# Tuning a nanobody against an E. coli DUF6378 protein

The target was a DUF6378 domain-containing protein from Escherichia coli. The binding site lay mostly on helices, mixing charged and polar side chains with leucines and aromatic rings.

Target sequence: MTKAADLLRLAAETIEQRGKQNGYDKKEEKSAPKIATIYNAKKGADLTTLDVWDLLICLKEARLEVILSNNSDPTDTLIDLISYNALKAEQILTEREEEQKKKQGVFDLPIGGLKKTFADLAGPEPSIVPGQSHL

The binder was a 120-residue nanobody, with three binding loops called CDR1, CDR2 and CDR3.

Starting sequence: QVQLQESGGGLVQPGGSLRLSCAASGLTYTANYMSWYRQAPGKERELVATTYSSVDSTQYADSVKGRFTISRDNAKNTVSLQMNSLKPEDTAVYYCNLKIRLLFDSDNYWGQGTQVTVSS

Backbone model:
Amino acid sequence: MTKAADLLRLAAETIEQRGKQNGYDKKEEKSAPKIATIYNAKKGADLTTLDVWDLLICLKEARLEVILSNNSDPTDTLIDLISYNALKAEQILTEREEEQKKKQGVFDLPIGGLKKTFADLAGPEPSIVPGQSHL
Amino acid sequence: QVQLQESGGGLVQPGGSLRLSCAASGLTYTANYMSWYRQAPGKERELVATTYSSVDSTQYADSVKGRFTISRDNAKNTVSLQMNSLKPEDTAVYYCNLKIRLLFDSDNYWGQGTQVTVSS
């Protein structure tokens, strides 16, 4: 019987194998942003990396529905869903961290001898708003 | 590349036991599945048992539950199948399979097979 913790461990190992392949081209580290780049060039679109993770998750959800209706083994698809959601979460946290650095850099510019941060202005402070997905 | 070597097949009487072994060489990936399949004459290849690289989770075909035990030695990349209470319907060529888990694809490797014959 495969338990939830086992699935998490298998997903973690799948993700960690990504790092072992960084020296070879056939094991892409940055598949989601590369997919967005290719699709956007083909269609003149504006997909983000997060949009690509959502599409990949939807692909696996659609496959899972078929697999379960056929009473087939869903284990690979379930592990992929866990892995893709974890990678999406990582992307969200990375983008949030980068956005906070940009806010600090912009507000920390000297203007007539005055230096201020968003906290000093009490304005657009990057606070956690209830219901936001980045939590 | 990855190669699989099976051993342990043979002829046994009903009720007897055999242990199959499969060693994987050239394997550098830790996230993988090792499985045993079997194919009887005139039938499709069927899954017998699966074990995972990093967890103590196993799966068995209903026809072998309670009689067969799959086990794995990750340090040696070896999977074994202990087959007890063998029946004539267990007669088949047994194949070792290795599936390497990658984020967007997977690689499958097959052994050459080892014959198991259960007869009086």

Every structure and binding verdict here came from computation, not experiment. Residues are numbered sequentially along each chain, not by an antibody scheme. Each mutant was built from, and compared with, the best design so far, called the reference.

## Mutant 1: positions 29, 57 and 104

The binder's replacements were tyrosine 29 to leucine, serine 57 to threonine and phenylalanine 104 to alanine. Tyr29 (CDR1) had touched target Gln17, Ser57 (CDR2) had hydrogen-bonded to target Thr2, and Phe104 (CDR3) had nestled among target Ser31, Trp53, Leu56 and Tyr84.

The combination was predicted to be a setback. Leu29 and Thr57 found new partners, but Ala104 only grazed the target. Removing a ring from a largely hydrophobic patch probably hurt, though that replacement was not tested alone.

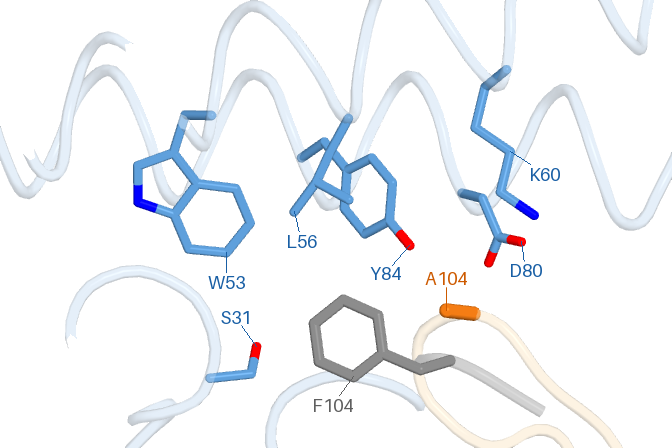
Phenylalanine 104 (gray) to alanine (orange), with target residues including Trp53, Leu56 and Tyr84 in blue. Here and below, any dashes link polar atoms that lie close in one sampled model; only those that persist from model to model count as bonds in the text.

## Mutant 2: positions 29, 53 and 104

This mutant changed tyrosine 29 to phenylalanine, serine 53 to glutamate and phenylalanine 104 to leucine. Ser53 (CDR2) had hydrogen-bonded to target Glu13, while the two rings had met target Gln17 and the hydrophobic patch.

This form was predicted to grip less tightly. No reliable pose emerged, but glutamate may have been repelled by target Glu13.

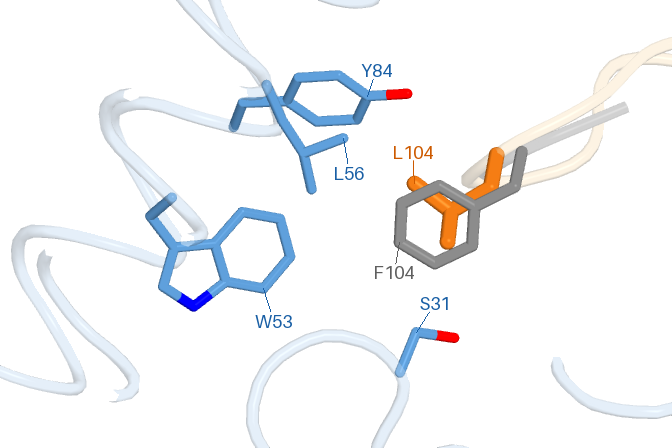
Phenylalanine 104 to leucine, with target Ser31, Trp53, Leu56 and Tyr84.

## Mutant 3: positions 29 and 101

Tyrosine 29 to phenylalanine, beside target Gln17, came with arginine 101 to tyrosine. Arg101 (CDR3) had formed salt bridges with target Asp76 and Asp80.

With both in place, predicted binding fell sharply, and the binder's placement was uncertain. Nothing here seemed to compensate for the lost charge pairing.

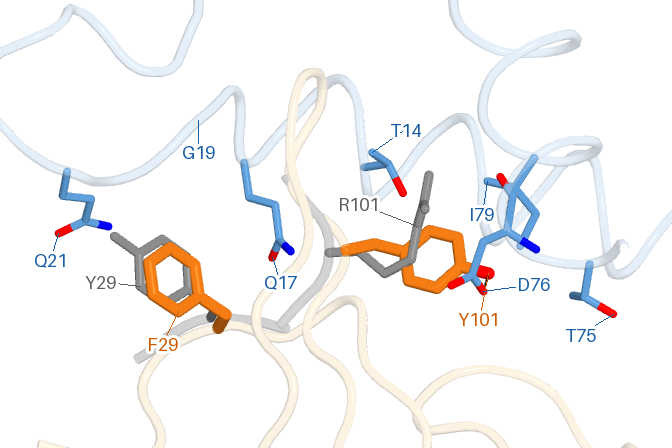
Arginine 101 to tyrosine and tyrosine 29 to phenylalanine, with target Gln17, Gln21 and Asp76.

## Mutant 4: positions 30 and 101

Here threonine 30 to serine accompanied arginine 101 to tyrosine. Both old residues had hydrogen-bonded to target Gln17 through their backbones.

Next to the reference, this variant was predicted to bind far worse, without a dependable pose. Two similar results cast suspicion on the shared tyrosine, at least in these combinations.

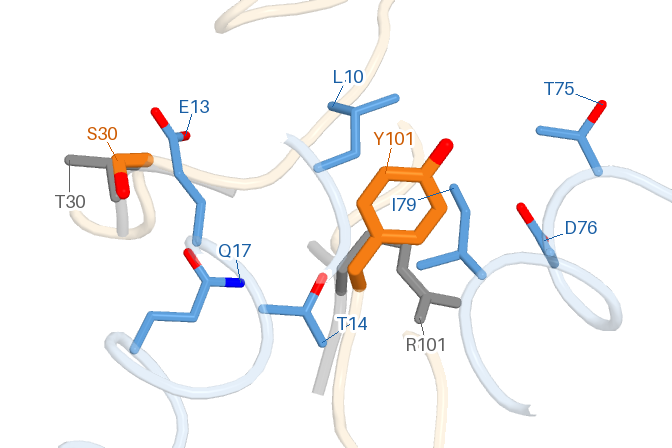
Arginine 101 to tyrosine and threonine 30 to serine, with target Glu13, Gln17 and Asp76.

## Mutant 5: positions 101 and 103

CDR3 received arginine 101 to threonine and leucine 103 to phenylalanine. Arg101 had reached the target's aspartates, and Leu103 had rested against target Arg18, Tyr84 and Leu87.

The pair was likely a large setback, according to the prediction. The geometry was unresolved, but threonine may have been too short, or phenylalanine too bulky.

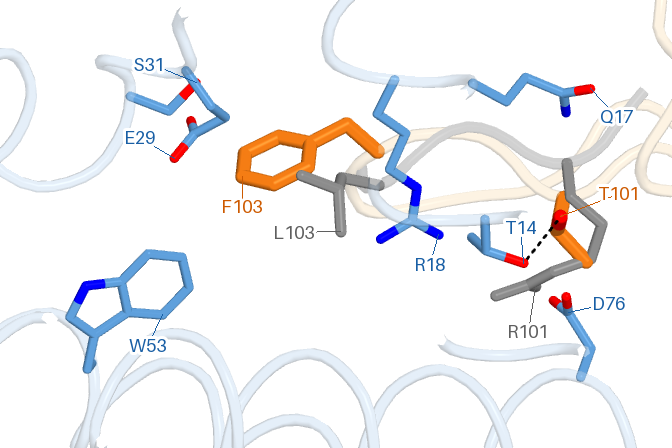
Leucine 103 to phenylalanine and arginine 101 to threonine, with target Arg18, Trp53 and Asp76.

## Mutant 6: positions 31, 99 and 101

The replacements were alanine 31 to asparagine, lysine 99 to histidine and arginine 101 to leucine. Ala31 (CDR1) had sat against target Glu13 and Gln17, while Lys99 and Arg101 had paired with target Asp76.

This form was expected to hold the target less tightly and could not be placed reliably. Losing both positive charges near an acidic surface was a plausible cause.

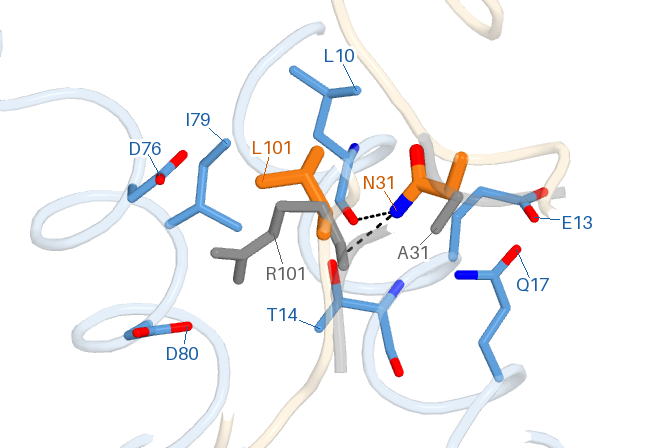
Arginine 101 to leucine and alanine 31 to asparagine, with target Glu13, Gln17, Asp76 and Asp80.

## Mutant 7: positions 30, 53 and 55

Three side chains shrank: threonine 30 to serine, serine 53 to alanine and valine 55 to alanine. On the target, Thr30 had contacted Gln17, Ser53 had bonded to Glu13, and Val55 had touched Asp6, Arg9 and Leu10.

With these in place, computed binding fell. No trustworthy pose was found, but the trimming may have loosened contact with the target's first helix.

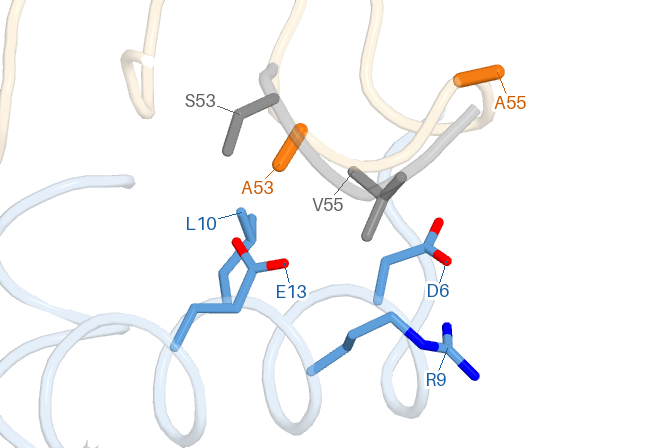
Valine 55 to alanine and serine 53 to alanine, overlaid on the reference pose, with target Asp6, Arg9, Leu10 and Glu13.

## Mutant 8: positions 29, 54 and 103

This mutant combined tyrosine 29 to alanine, serine 54 to aspartate and leucine 103 to lysine. Their target neighbors had included Gln17, Glu13 and Arg18, respectively.

Compared with the reference, it was predicted to bind far worse. Its pose was uncertain, but like charges may have clashed: Asp54 with target Glu13, and Lys103 with target Arg18.

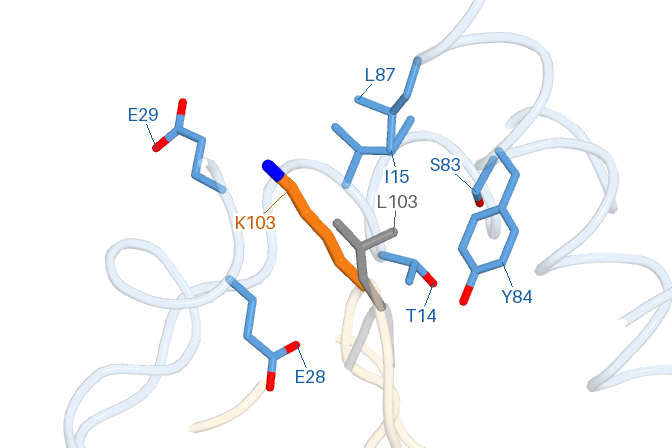
Leucine 103 to lysine, with target Ile15, Tyr84 and Leu87.

## Mutant 9: positions 99 and 103

Lysine 99 to arginine came with leucine 103 to phenylalanine. Lys99 had paired with target Asp76, and Leu103 had leaned on target Tyr84 and Leu87.

The prediction marked these as a likely setback, with no clear pose to explain it. Charge and hydrophobic character were preserved, so size or shape may have mattered.

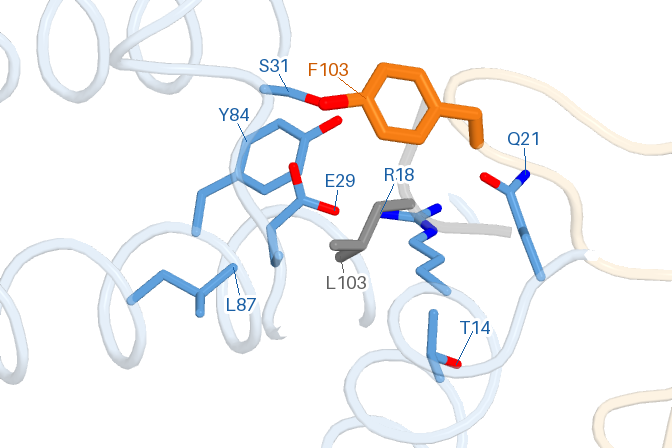
Leucine 103 to phenylalanine, with target Arg18, Tyr84 and Leu87.

## Mutant 10: positions 29 and 33

CDR1 received tyrosine 29 to phenylalanine and tyrosine 33 to arginine. Tyr29 had touched target Gln17, and Tyr33 had hydrogen-bonded to target Asp76.

This form was predicted to grip more tightly and became the reference, carrying both replacements forward. Phe29 kept the old contact, Arg33 formed a salt bridge with target Asp76, and binder Tyr52 gained a hydrogen bond to that aspartate. The added charge pairing was the likelier explanation, although neither replacement was isolated.

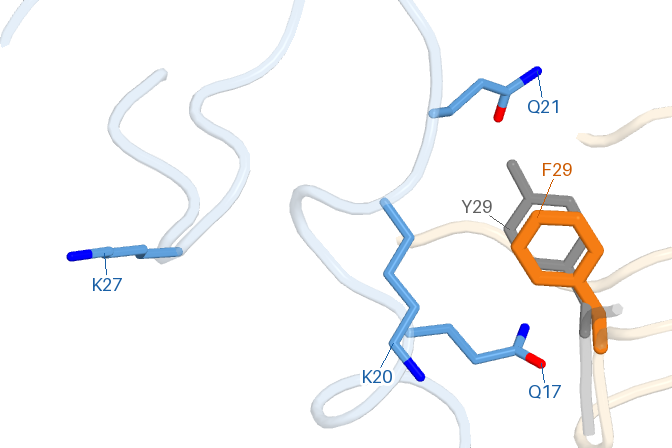
Tyrosine 29 to phenylalanine, with target Gln17, Lys20, Gln21 and Lys27.

## Mutant 11: positions 57 and 101

Serine 57 to tyrosine accompanied arginine 101 to tyrosine. Ser57 had bonded to target Thr2, and Arg101 to target Thr14, Gln17, Asp76 and Asp80.

With both tyrosines in place, predicted binding fell steeply. Tyr57 made no lasting contact. Tyr101 hydrogen-bonded to target Asp76, but its backbone and that of binder Ala31 let go of target Gln17. The ring's new contacts apparently could not offset these losses and the missing salt bridges.

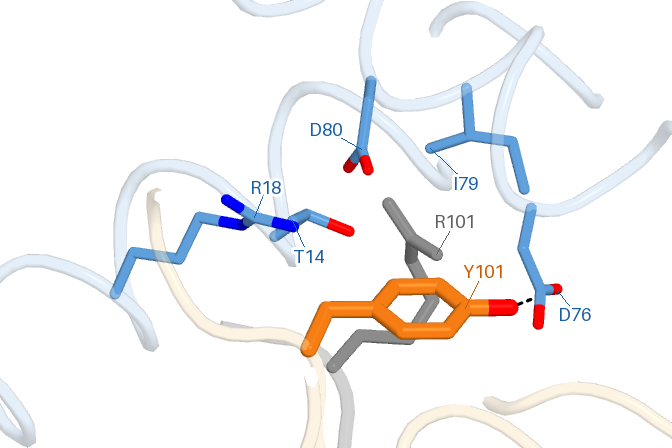
Arginine 101 to tyrosine, with target Thr14, Asp76, Ile79 and Asp80.

## Mutant 12: positions 54, 101 and 102

The replacements were serine 54 to isoleucine, arginine 101 to tyrosine and leucine 102 to glycine. Ser54 had bonded to target Glu13, Arg101 had paired with the target's aspartates, and Leu102 had touched target Gln21.

Next to the reference, this variant was predicted to bind far better, and all three replacements were carried forward. Ile54 lay across target Arg9, Leu10 and Glu13. Tyr101 pressed against target Leu10 and Thr14, hydrogen-bonded to target Asp76 and kept its backbone bond to target Gln17. Gly102 made little contact.

Tyr101 had previously appeared only in much poorer mutants, so its surroundings evidently mattered. Glycine may have given the loop freedom to seat the ring, while isoleucine added nonpolar contact. Their contributions could not be separated.

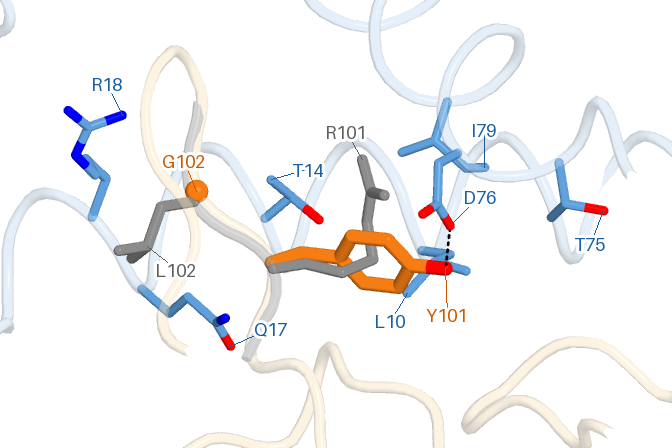
Arginine 101 to tyrosine and leucine 102 to glycine, with target Leu10, Thr14, Gln17 and Asp76.

## Mutant 13: positions 54, 104 and 106

This mutant changed isoleucine 54 to threonine, phenylalanine 104 to isoleucine and serine 106 to threonine. Ile54 had lain on the target's first helix and Phe104 in its hydrophobic patch, while Ser106 had no consistent partner.

The trio was predicted to be a major setback. The pose was unresolved, but smaller side chains at 54 and 104 may have covered too little nonpolar surface.

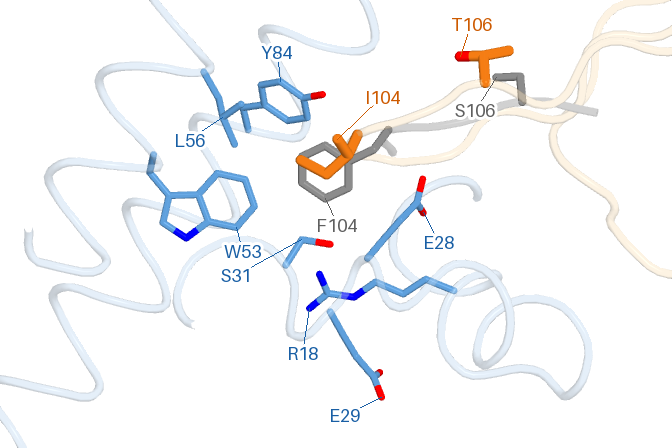
Phenylalanine 104 to isoleucine and serine 106 to threonine, with target Trp53, Leu56 and Tyr84.

## Mutant 14: positions 53 and 57

CDR2 received serine 53 to lysine and serine 57 to aspartate. In this reference, Ser53 had only brushed target Leu10, and Ser57 had hydrogen-bonded to target Thr2.

This form was expected to grip far less tightly. Lys53 gained a salt bridge with target Glu13, but Asp57 sat near target Asp6, and binder Phe29 and Thr30 lost their hold on target Gln17. Repulsion and a disturbed CDR1 probably outweighed the new bridge.

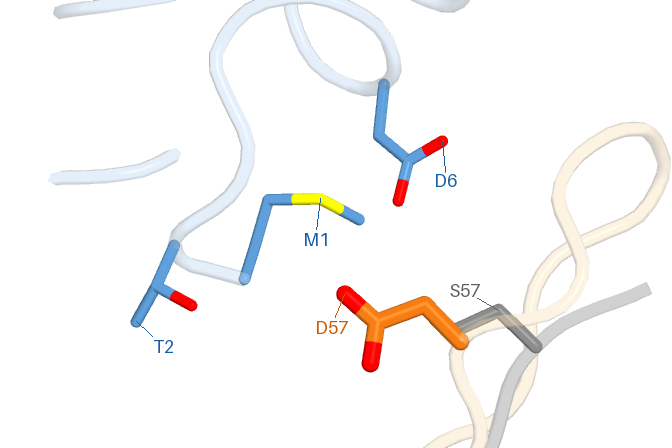
Serine 57 to aspartate, with the reference overlaid on the new pose, beside target Met1, Thr2 and Asp6.

## Mutant 15: positions 32, 54 and 101

The replacements were asparagine 32 to aspartate, isoleucine 54 to threonine and tyrosine 101 to leucine. Asn32 (CDR1) had skimmed target Leu10, which Ile54 and Tyr101 had touched more fully.

With these in place, modelled binding dropped sharply. The pose shifted, Asp32 lay near the similarly charged target Glu13, and neither Thr54 nor Leu101 rested on target Leu10. Both repulsion and lost packing could have contributed.

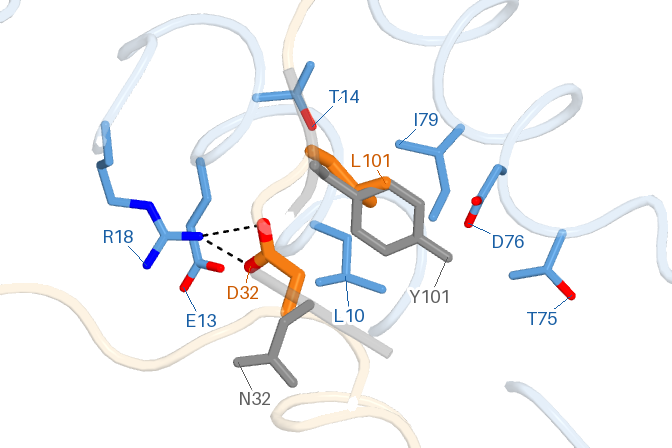
Tyrosine 101 to leucine and asparagine 32 to aspartate, with target Leu10, Glu13, Thr14 and Asp76.

## Mutant 16: positions 52, 56 and 100

This mutant combined tyrosine 52 to isoleucine, aspartate 56 to tyrosine and isoleucine 100 to phenylalanine. Tyr52 had hydrogen-bonded to target Asp73 and Thr75, and Asp56 to the backbone of target Met1 and Thr2. Ile100 had scarcely reached target Gln17.

Against the reference, it was predicted to bind far worse. Ile52 still touched target Thr75, Tyr56 had no stable partner, and Phe100 stayed peripheral. The lost CDR2 hydrogen bonds were the likely cost.

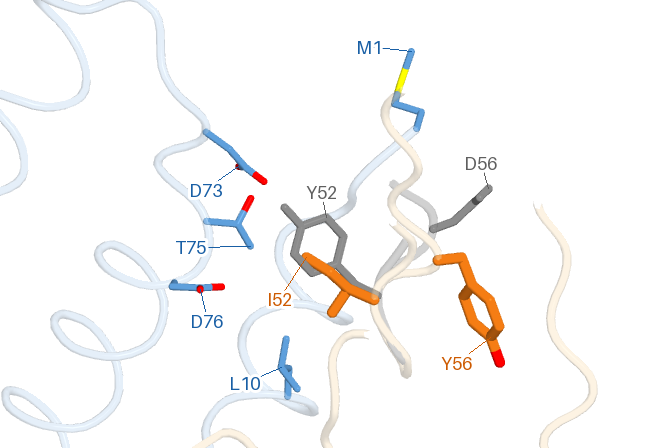
Tyrosine 52 to isoleucine and aspartate 56 to tyrosine, with target Met1, Asp73 and Thr75.

## Mutant 17: positions 33 and 54

Arginine 33 to tyrosine and isoleucine 54 to serine restored two starting residues. Arg33 had paired with target Asp76, and Ile54 had covered target Arg9, Leu10 and Glu13.

The reversal was predicted to be a large setback and gave no reliable pose. That suggested Tyr101 and Gly102 needed support from Arg33, Ile54 or both.

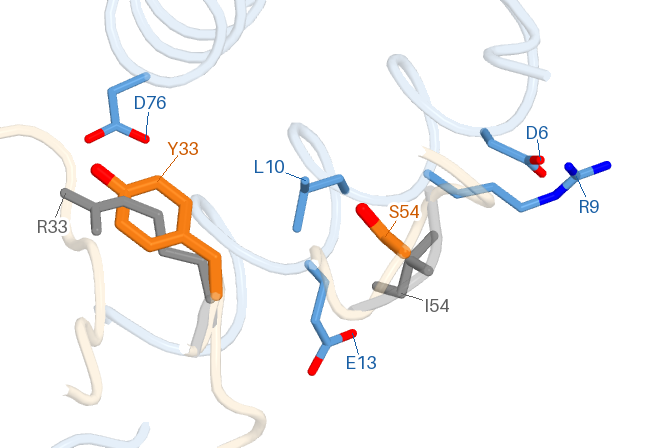
Isoleucine 54 to serine and arginine 33 to tyrosine, overlaid on the reference pose, with target Arg9, Leu10, Glu13 and Asp76.

## What this target wants from a binder

The best design was mutant 12, carrying Phe29, Arg33, Ile54, Tyr101 and Gly102. It was predicted to bind far better than the start, with moderate confidence in its modelled interface.

Final sequence: QVQLQESGGGLVQPGGSLRLSCAASGLTFTANRMSWYRQAPGKERELVATTYSIVDSTQYADSVKGRFTISRDNAKNTVSLQMNSLKPEDTAVYYCNLKIYGLFDSDNYWGQGTQVTVSS

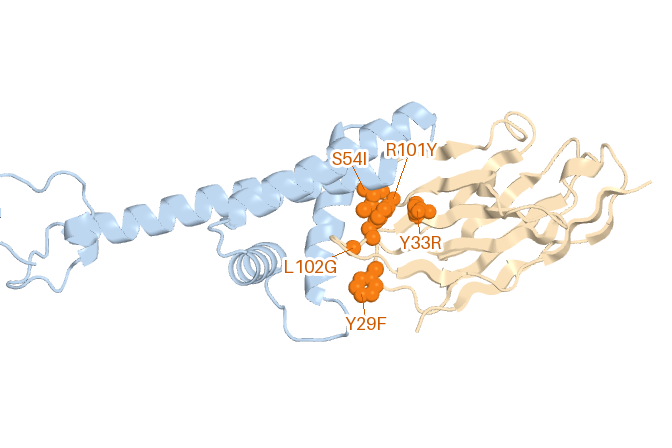
The final complex, with the target pale blue, the binder pale orange and side chains that differ from the start as orange spheres.

The predictions favored positive charge facing target Asp76, supplied by binder Arg33 and Lys99. Along the target's first helix, they favored nonpolar Ile54 and Val55, with backbone hydrogen bonds from binder Thr30, Ala31 and Tyr101 to target Gln17. Tyrosine at 101 linked these regions, but was favored only alongside Ile54 and Gly102.

The preferred designs also kept hydrophobic Leu103 and aromatic Phe104 around target Tyr84. Polar CDR2 residues completed the interface, with Tyr52 bonding to target Asp73 and Thr75, and Asp56 and Ser57 to the target's N-terminus.

The predictions disfavored mutants that put acidic side chains near target Asp6 or Glu13, shrank Phe104, made position 103 bulkier or charged, or removed those CDR2 hydrogen bonds. Because every mutant combined replacements, these preferences are best read as applying to combinations of residues.